Mutational analysis of a nanobody designed against a bacterial SCP orthologue domain

The target is a bacterial SCP orthologue domain-containing protein, possibly represented by a single domain. Its site combines helical surfaces with neighbouring loops.

Target sequence: MARRRITHQDGRAAVQAWTAGHTDRGSIATAVRYLLEELSDRVPGGAVEVRVPPFGVTQCMTGVAHCRGTPPNVVELSPTAWLEVATGASSWEQAQREGRISSSGTRADLSPVLPL

Starting nanobody sequence: EVQLLESGGGEVQPGGSLRLSCAASGFTSSPKFMSWYRQAPGKQREWVSTILLMGNTYYAESVKGRFTISRDNAKNTLYLQMSSLRAEDTAVYYCATGGVSGSDDELARPRYWGQGTLVTVKP

Folding the sequences together gives this model.
């Protein structure tokens, strides 16, 4: 039951500021959170948890973990890595090759739904 | 040695169109972003547009709907299609880029700059 906390106007402005060379923490936090909300809106579900400390966490993708003891599908990225893969400044595959993505579980792969 | 070379500037009537190009060389892979900036006489350089490696584009409000940024990753070439040009678009236009994939550089801050190409929109 995700609800949007960041308007599209504010979120797009924060992402644009980042692309235009503005890297203050408030704008970064807003951009990270906005793109997490976009992910959840576009790909709703609870099968994969996406963590971007310290700014946010969301869940996405349809499906159910039915087996007890099966590890949850988790993806963790730094704010910079998340901004890059979510906007398409870097491919998911390249970020993964560079060790910038921490993942656990068989469905912890966002490449089919990125960039946003 | 990284080099950025802009071309395509010139004089144009109000309402006219121009297409700018920027050839990038010396990179080992495609840059994460490529941007256009401009500087009008007596003013500070301002951001115009950015295109990211996978194609997402961003525009300053003053040029939205009139300018289109594009890139050819195989050639490492950046383009700016300008239309509905106005006198306030008169400026030297600069190509700018950051680091490449695999770099831990600040993505949004240009590291490399071209020498610029002049666009003049006649009064």
């Amino acid at each position: 039951m995700a609800r949007r906390r960041i308007t599209h106007q504010d979120g797009r402005a924060a992402v644009q500021a980042w692309t235009a060379g503005h890297t203050d923490r408030g704008s970064i936090a807003t951009a990270v959170r906005y793109l997490l909300e976009e992910l959840s809106d576009r790909v709703p579900g609870g099968a994969v948890e996406v963590r971007v400390p310290p700014f946010g966490v969301t869940q996405c993708m349809t499906g159910v973990a039915h087996c007890r003891g099966t590890p949850p599908n988790v993806v963790e990225l730094s704010p910079t890595a998340w901004l890059e893969v979510a906007t398409g400044a870097s491919s998911w595959e390249q970020a993964q090759r560079e060790g910038r993505i921490s993942s656990s579980g068989t469905r912890a792969d966002l490449s089919p739904v990125l960039p946003l | 040695e990284v080099q950025l070379l802009e071309s395509g500037g010139g004089e144009v009537q109000p309402g006219g169109s121009l297409r700018l190009s920027c050839a990038a060389s010396g990179f080992t892979s495609s840059p994460k972003f490529m941007s256009w900036y401009r500087q009008a006489p007596g003013k500070q350089r301002e951001w115009v547009s950015t295109i990211l490696l996978m194609g997402n584009t961003y525009y300053a409000e003053s040029v939205k709907g009139r300018f289109t940024i594009s890139r050819d990753n195989a050639k490492n070439t950046l383009y700016l299609q300008m239309s509905s040009l106005r006198a306030e678009d008169t400026a030297v236009y600069y190509c700018a880029t950051g680091g490449v994939s695999g770099s831990d550089d600040e993505l949004a801050r240009p590291r490399y700059w071209g020498q610029g190409t002049l666009v003049t929109v006649k009064p």

All structures and binding outcomes are predictions from modelled interfaces, not measurements. Numbering is sequential along each chain and follows no antibody scheme. Each design mutates the reference, the best binder so far. Initially, the binder's CDR2 lies against target residues Val15, Gln16, Thr19 and Thr87 to Ala89, CDR1 meets Glu84 and Ala89, and CDR3 reaches Trp18 and Glu98.

The first design combines L52W and N56P in CDR2. Binder Leu52 rests on target Thr87, Gly88 and Ala89, and binder Asn56 hydrogen-bonds to the Thr87 backbone. Carrying both, the binder is predicted to interact far more weakly than the reference. No reliable pose emerges. Tryptophan may be too bulky here, and proline lacks asparagine's hydrogen-bonding amide.

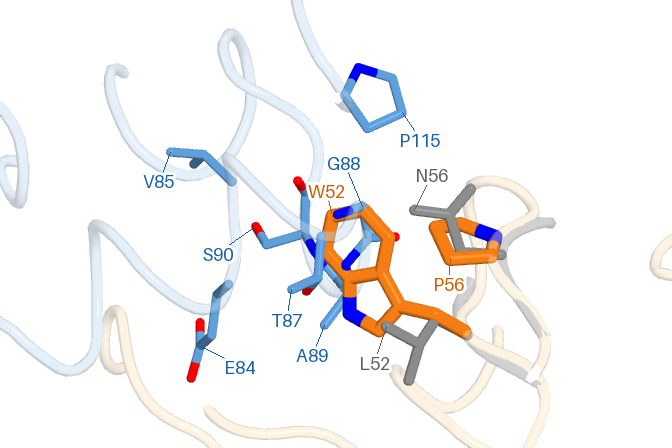
L52W and N56P overlaid on the reference pose near target Thr87 to Ala89, with old side chains gray, new ones orange and target residues blue. The close-ups each come from a single predicted structure, whose polar contacts are dashed; the description keeps to bonds found in a majority of the models.

K32L in CDR1 accompanies N56E. Binder Lys32 forms a salt bridge with target Glu84, while Asn56 bonds to the target backbone. Introducing the pair greatly decreases predicted affinity, and the binder cannot be placed with confidence. Leucine cannot pair with an acid, nor can glutamate donate a hydrogen bond, so either loss could be responsible.

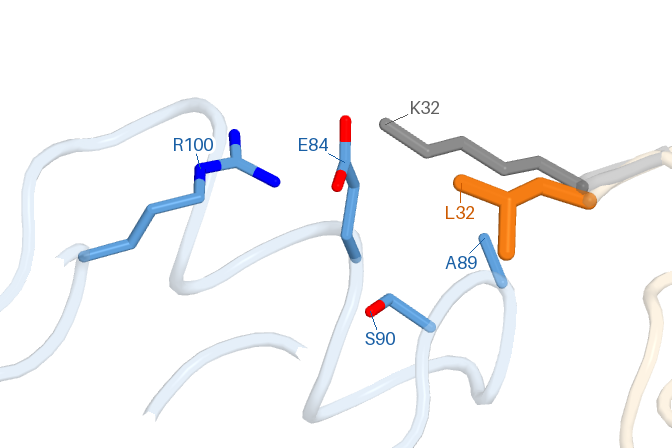
K32L overlaid on the reference pose near target Glu84 and Arg100.

M54N in CDR2 comes with G102H in CDR3. Binder Met54 touches target Gly88, Ser91 and Pro115, and the binder's Gly102 backbone bonds to target Glu98. Per the model, the mutations probably impair recognition severely. The pose is uncertain, but asparagine may be too short and polar to replace methionine's packing.

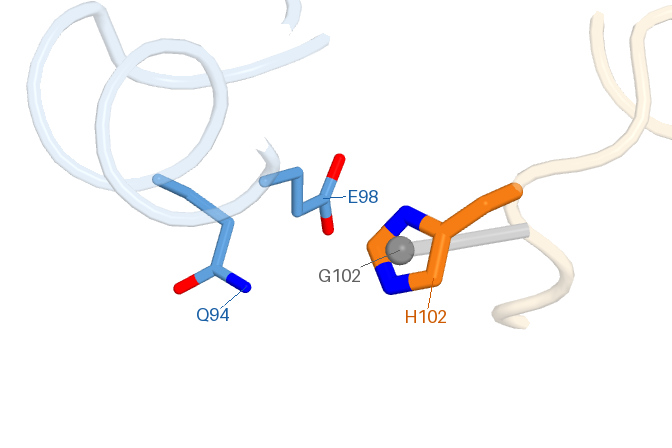
G102H overlaid on the reference pose near target Gln94 and Glu98.

K32Y and Y58H replace the binder's salt-bridging lysine and a CDR2 tyrosine lying on target Val15, Gln16 and Thr19. With these, the modelled interaction is far weaker than the reference's. No dependable pose results; the lost charge and the smaller, more polar ring are both plausible causes.

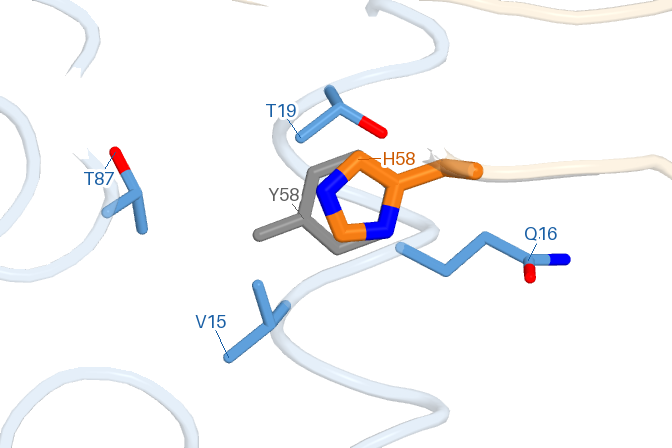
Y58H overlaid on the reference pose near target Val15, Gln16 and Thr19.

Y58F removes the hydroxyl from that same tyrosine, and G98P replaces a CDR3 glycine with no steady target contact. Together they increase predicted affinity, and the design becomes the reference. Binder Phe58 keeps the helix contacts and Phe33 gains packing against target Trp18, Thr19 and Ala89, although binder Ala108 loses a backbone bond to target Gly21. Phenylalanine may suit the helix better, or proline, still without steady contacts, may stiffen CDR3.

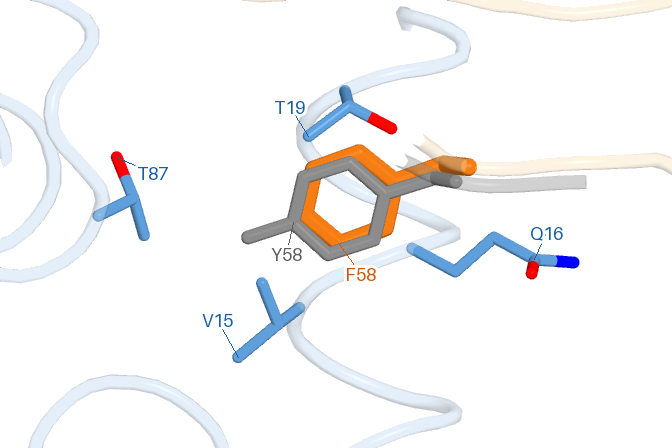
Y58F beside target Val15, Gln16 and Thr19.

F33M changes the CDR1 ring now on target Trp18, Thr19 and Ala89, while G102P changes a glycine that no longer holds a contact. Per the model, the pair probably enhances recognition, and both are carried forward in the new reference. Binder Met33 touches only target Trp18, and binder Pro102 meets target Glu98 and Arg100. A flexible fit against the tryptophan or a more ordered CDR3 could explain the gain.

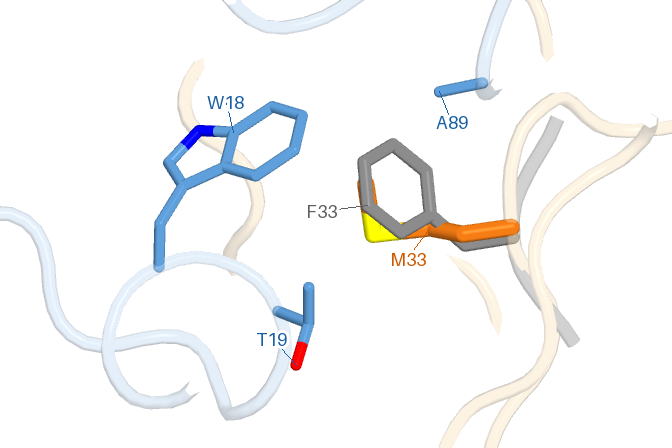
F33M beside target Trp18, Thr19 and Ala89.

K32N is paired with T50L in CDR2. Binder Lys32 now bridges target Glu84 and Glu98, and binder Thr50 hydrogen-bonds to the backbone of target Thr19. The resulting binder is expected to interact far more weakly than the reference. It has no trustworthy pose, perhaps because both the charge and the hydroxyl behind those contacts are gone.

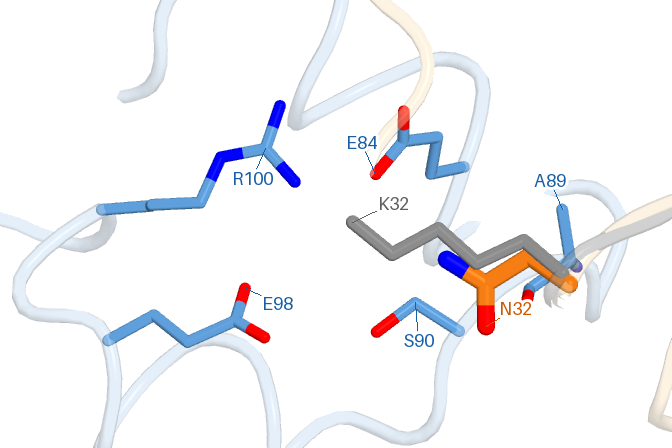
K32N overlaid on the reference pose near target Glu84 and Glu98.

F58Y restores the hydroxyl to the ring on the target helix, and A108P replaces a CDR3 alanine touching target Trp18. Introducing them decreases predicted affinity. The tyrosine keeps the same partners and the proline adds target Thr23, so the contacts do not explain the decline.

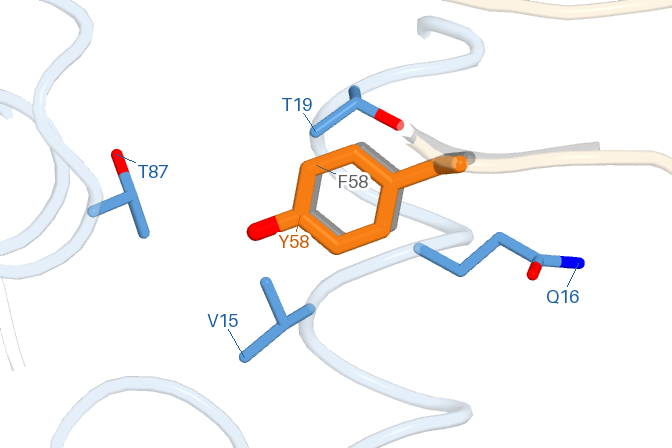
F58Y beside target Val15, Gln16 and Thr19.

M54Y and N56Y put rings where the binder's methionine reaches target Pro115 and its asparagine bonds to target Thr87. In the model, they probably impair recognition greatly. Binder Tyr54 retains a backbone bond to target Gly88 but trades Pro115 for Ser90, while binder Tyr56 bonds to the backbone of target Leu116 instead. The rings may be too large for the original fit.

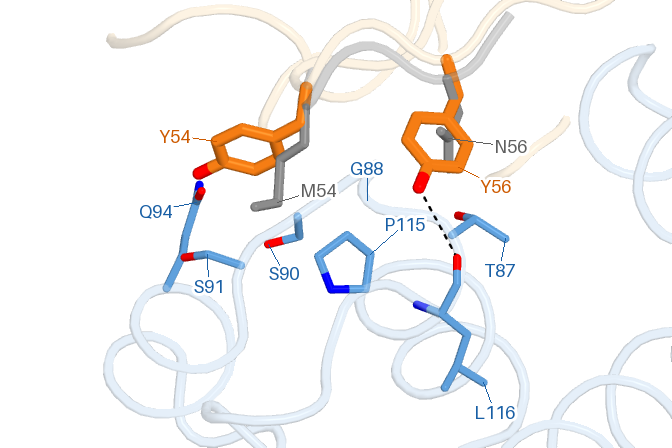
M54Y and N56Y among target Thr87, Gly88, Pro115 and Leu116.

F58I and P102S alter the binder's ring on target Val15, Gln16 and Thr19 and its proline on target Glu98 and Arg100. The computed interaction is much weaker than the reference's. Serine hydrogen-bonds to target Glu84 and Arg100, but isoleucine misses target Val15, and binder Asn56 loses its bond. A branched side chain probably covers the helix less well than a flat ring.

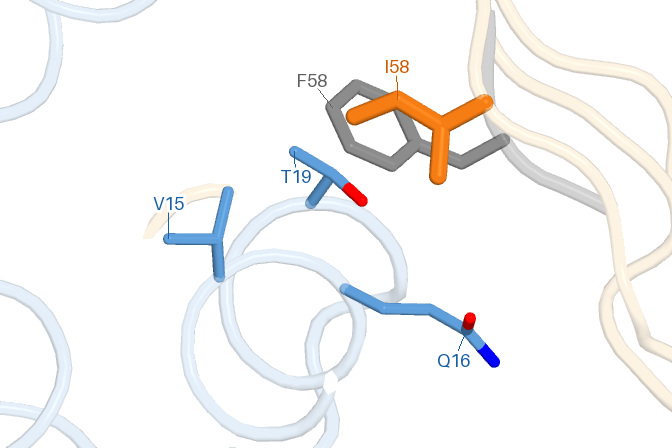
F58I beside target Val15, Gln16 and Thr19.

L53S and M54N make two CDR2 residues polar. Binder Leu53 only grazes target Gly88 and Ala89, whereas the methionine both packs against Gly88 and bonds to its backbone. The mutations sharply decrease predicted affinity. The pose shifts, neither new residue holds a contact, and binder Leu52 leaves target Gly88, suggesting that hydrophobic packing keeps CDR2 seated.

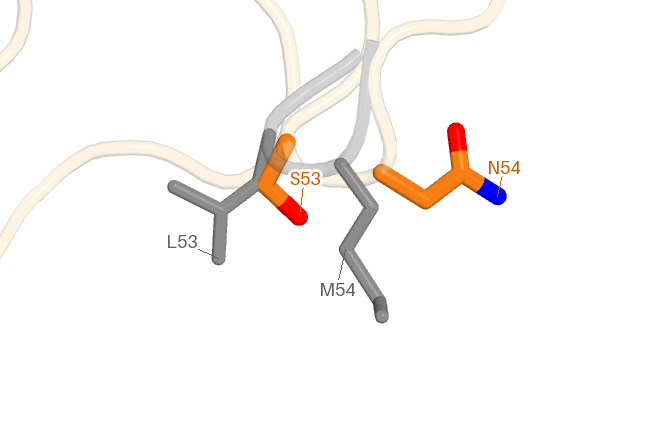
L53S and M54N, with the reference binder overlaid on the variant's pose.

D104L and A108V both fall in CDR3, where Asp104 forms a salt bridge with target Arg100 and the alanine touches target Trp18. Per the model, recognition probably suffers badly. Valine keeps that contact, the leucine backbone bonds to target Thr80, and binder Arg109 gains target Gly21. These additions may not repay the lost salt bridge, though valine's bulk could also matter.

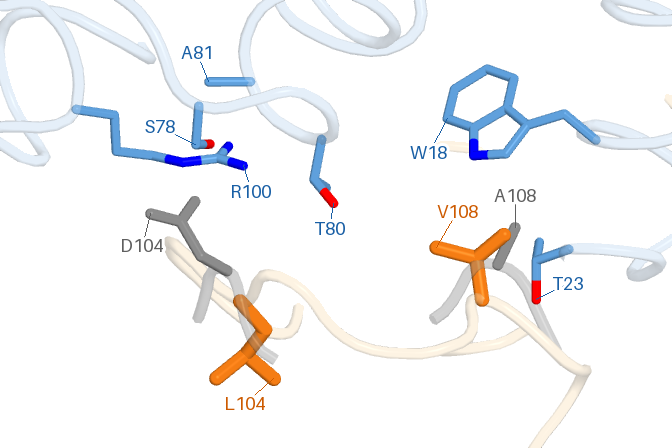
D104L and A108V near target Trp18, Thr80 and Arg100.

L52Y and L53Y enlarge two binder leucines, the first seated on target Thr87 to Ala89 and the second at that patch's edge. Carrying them, the binder is predicted to bind far more weakly. Its Tyr52 adds a hydrogen bond to target Thr19, but its Thr50 loses one there, while binder Lys32 and Phe58 lose packing on target Glu84 and Gln16, respectively. The added bulk seems to unsettle neighbouring contacts.

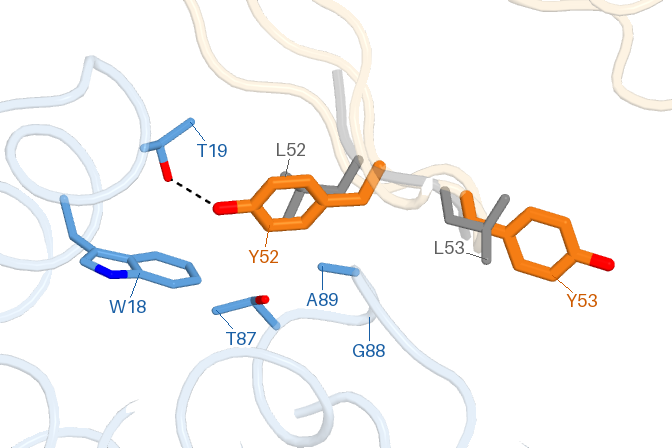
L52Y and L53Y near target Thr19 and Thr87 to Ala89.

F58S removes the binder's ring from the target helix, and S103E adds charge at a CDR3 position without lasting contacts. Introducing both greatly lowers computed affinity. Binder Ser58 hydrogen-bonds to target Thr19 but gives up the ring's packing, the likelier cause, since the glutamate finds no partner.

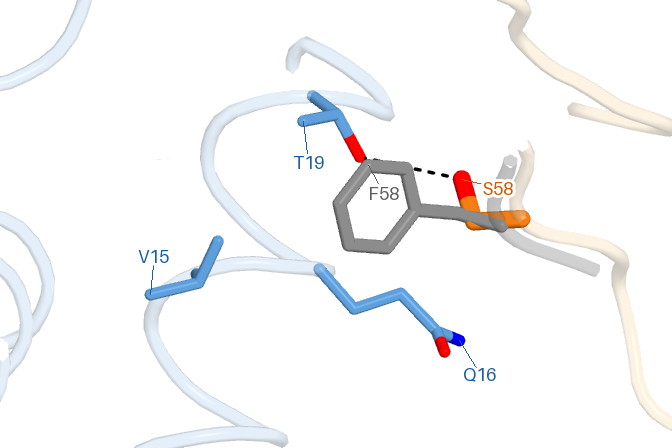
F58S beside target Val15, Gln16 and Thr19.

M33F and M54G replace the binder methionines lying on target Trp18 and on target Gly88, Ser91 and Pro115. The model indicates that they probably impair recognition. Phenylalanine regains target Thr19 and Ala89, while glycine keeps only the backbone bond to target Gly88, which binder Leu52 no longer touches. Lost CDR2 packing, a poorer fit of the ring, or both may be responsible.

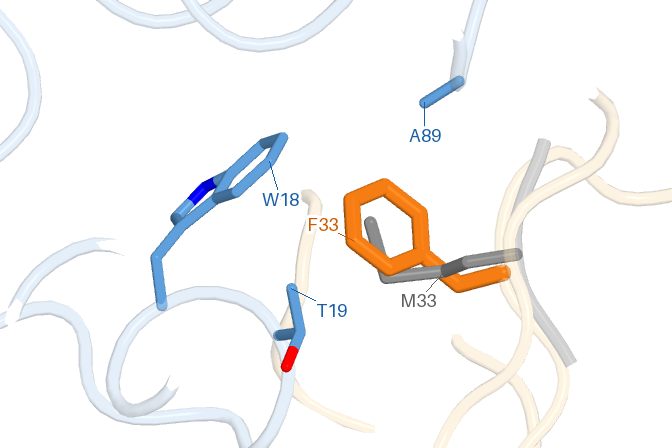
M33F beside target Trp18, Thr19 and Ala89.

S103A and R109K change a CDR3 serine with no steady partner and a CDR3 arginine hydrogen-bonded to target Thr23. The predicted interaction roughly matches that of the reference, which is retained. Lysine merely brushes target Gly21 and Thr23, alanine stays free, and binder Leu107 gains target Glu84. The arginine's bond appears dispensable or compensated.

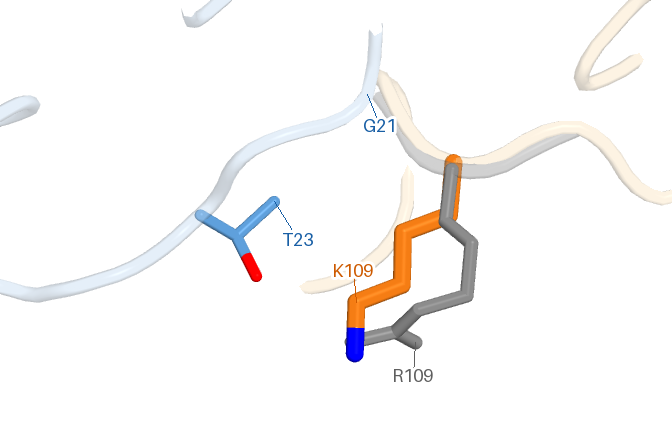
R109K beside target Gly21 and Thr23.

P102G and S103G remove the binder's proline on target Glu98 and Arg100 and the unengaged serine beside it. They leave predicted affinity essentially unchanged and are not kept. Only a glancing contact between binder Gly103 and target Arg100 is seen at these positions. The proline thus seems to add little, hinting that F33M mattered more in their shared gain.

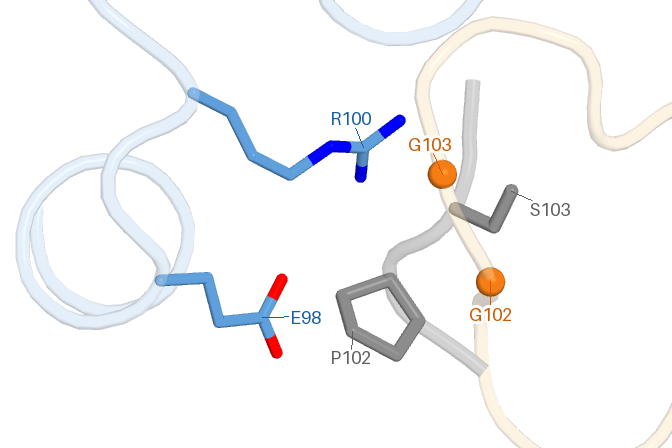
P102G and S103G beside target Glu98 and Arg100.

L52M and F58L swap hydrophobic binder residues resting on target Thr87 to Ala89 and on target Val15, Gln16 and Thr19. Per the model, they probably impair recognition severely. Methionine keeps its predecessor's partners, but leucine scarcely reaches the helix. Despite new CDR2 contacts, binder Lys32, Tyr37 and Thr50 lose polar links to target Glu98, Ala20 and Thr19, respectively. The ring may help position the whole binding face.

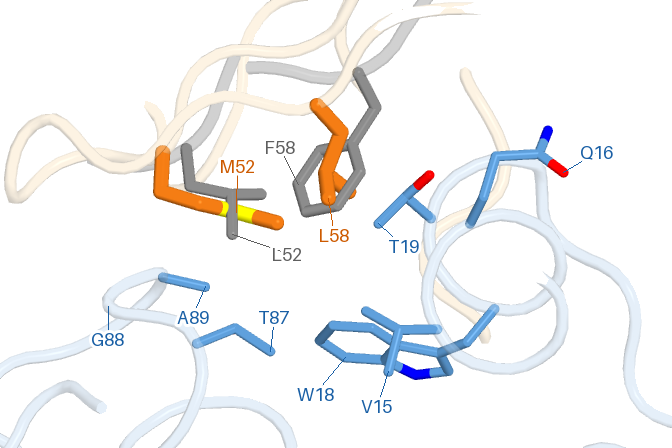
L52M and F58L near target Val15, Thr19 and Thr87 to Ala89.

P102Y and E106S replace the CDR3 proline on target Glu98 and Arg100 and a glutamate that skims target Thr80. With both, the modelled interaction is about as strong as before, and the reference stands. Tyrosine hydrogen-bonds to target Glu98 and lies against Arg100, while serine makes no lasting contact. Both binder positions appear tolerant.

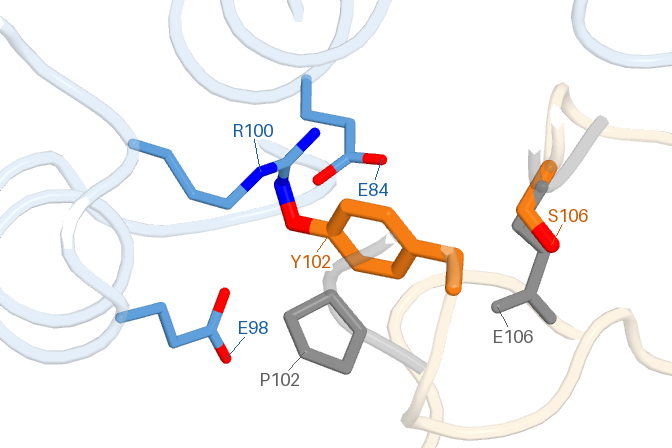
P102Y and E106S near target Glu84, Glu98 and Arg100.

The best design overall carries F33M, Y58F, G98P and G102P. It is predicted to bind far better than the starting nanobody, with a confidently modelled interface.

Final sequence: EVQLLESGGGEVQPGGSLRLSCAASGFTSSPKMMSWYRQAPGKQREWVSTILLMGNTFYAESVKGRFTISRDNAKNTLYLQMSSLRAEDTAVYYCATPGVSPSDDELARPRYWGQGTLVTVKP

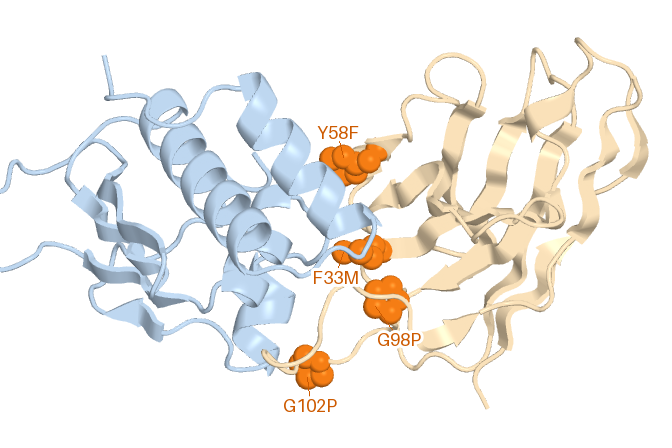
The final complex, with the target pale blue, the binder pale orange and mutated side chains as orange spheres.

Because mutations come in pairs, individual preferences are inferred. On the target helix spanning Val15 to Ala20, the predictions favor phenylalanine at binder position 58 and methionine at 33, supported by binder Thr50 and framework Tyr37 and Trp47. Around target Thr87 to Ser91, they favor moderately sized hydrophobic residues, binder Leu52 and Met54, with Asn56 as a short hydrogen-bond donor. They also favor complementary charges: binder Lys32 against target Glu84 and Glu98, and binder Asp104 against target Arg100. Binder Pro98 may help indirectly, while positions 102, 103, 106 and 109 accept some variation. The changes to avoid in the binder are smaller or nonaromatic residues at 58, bulky rings at 52, 54 and 56, a short or polar residue at 54, and loss of charge at 32 or 104.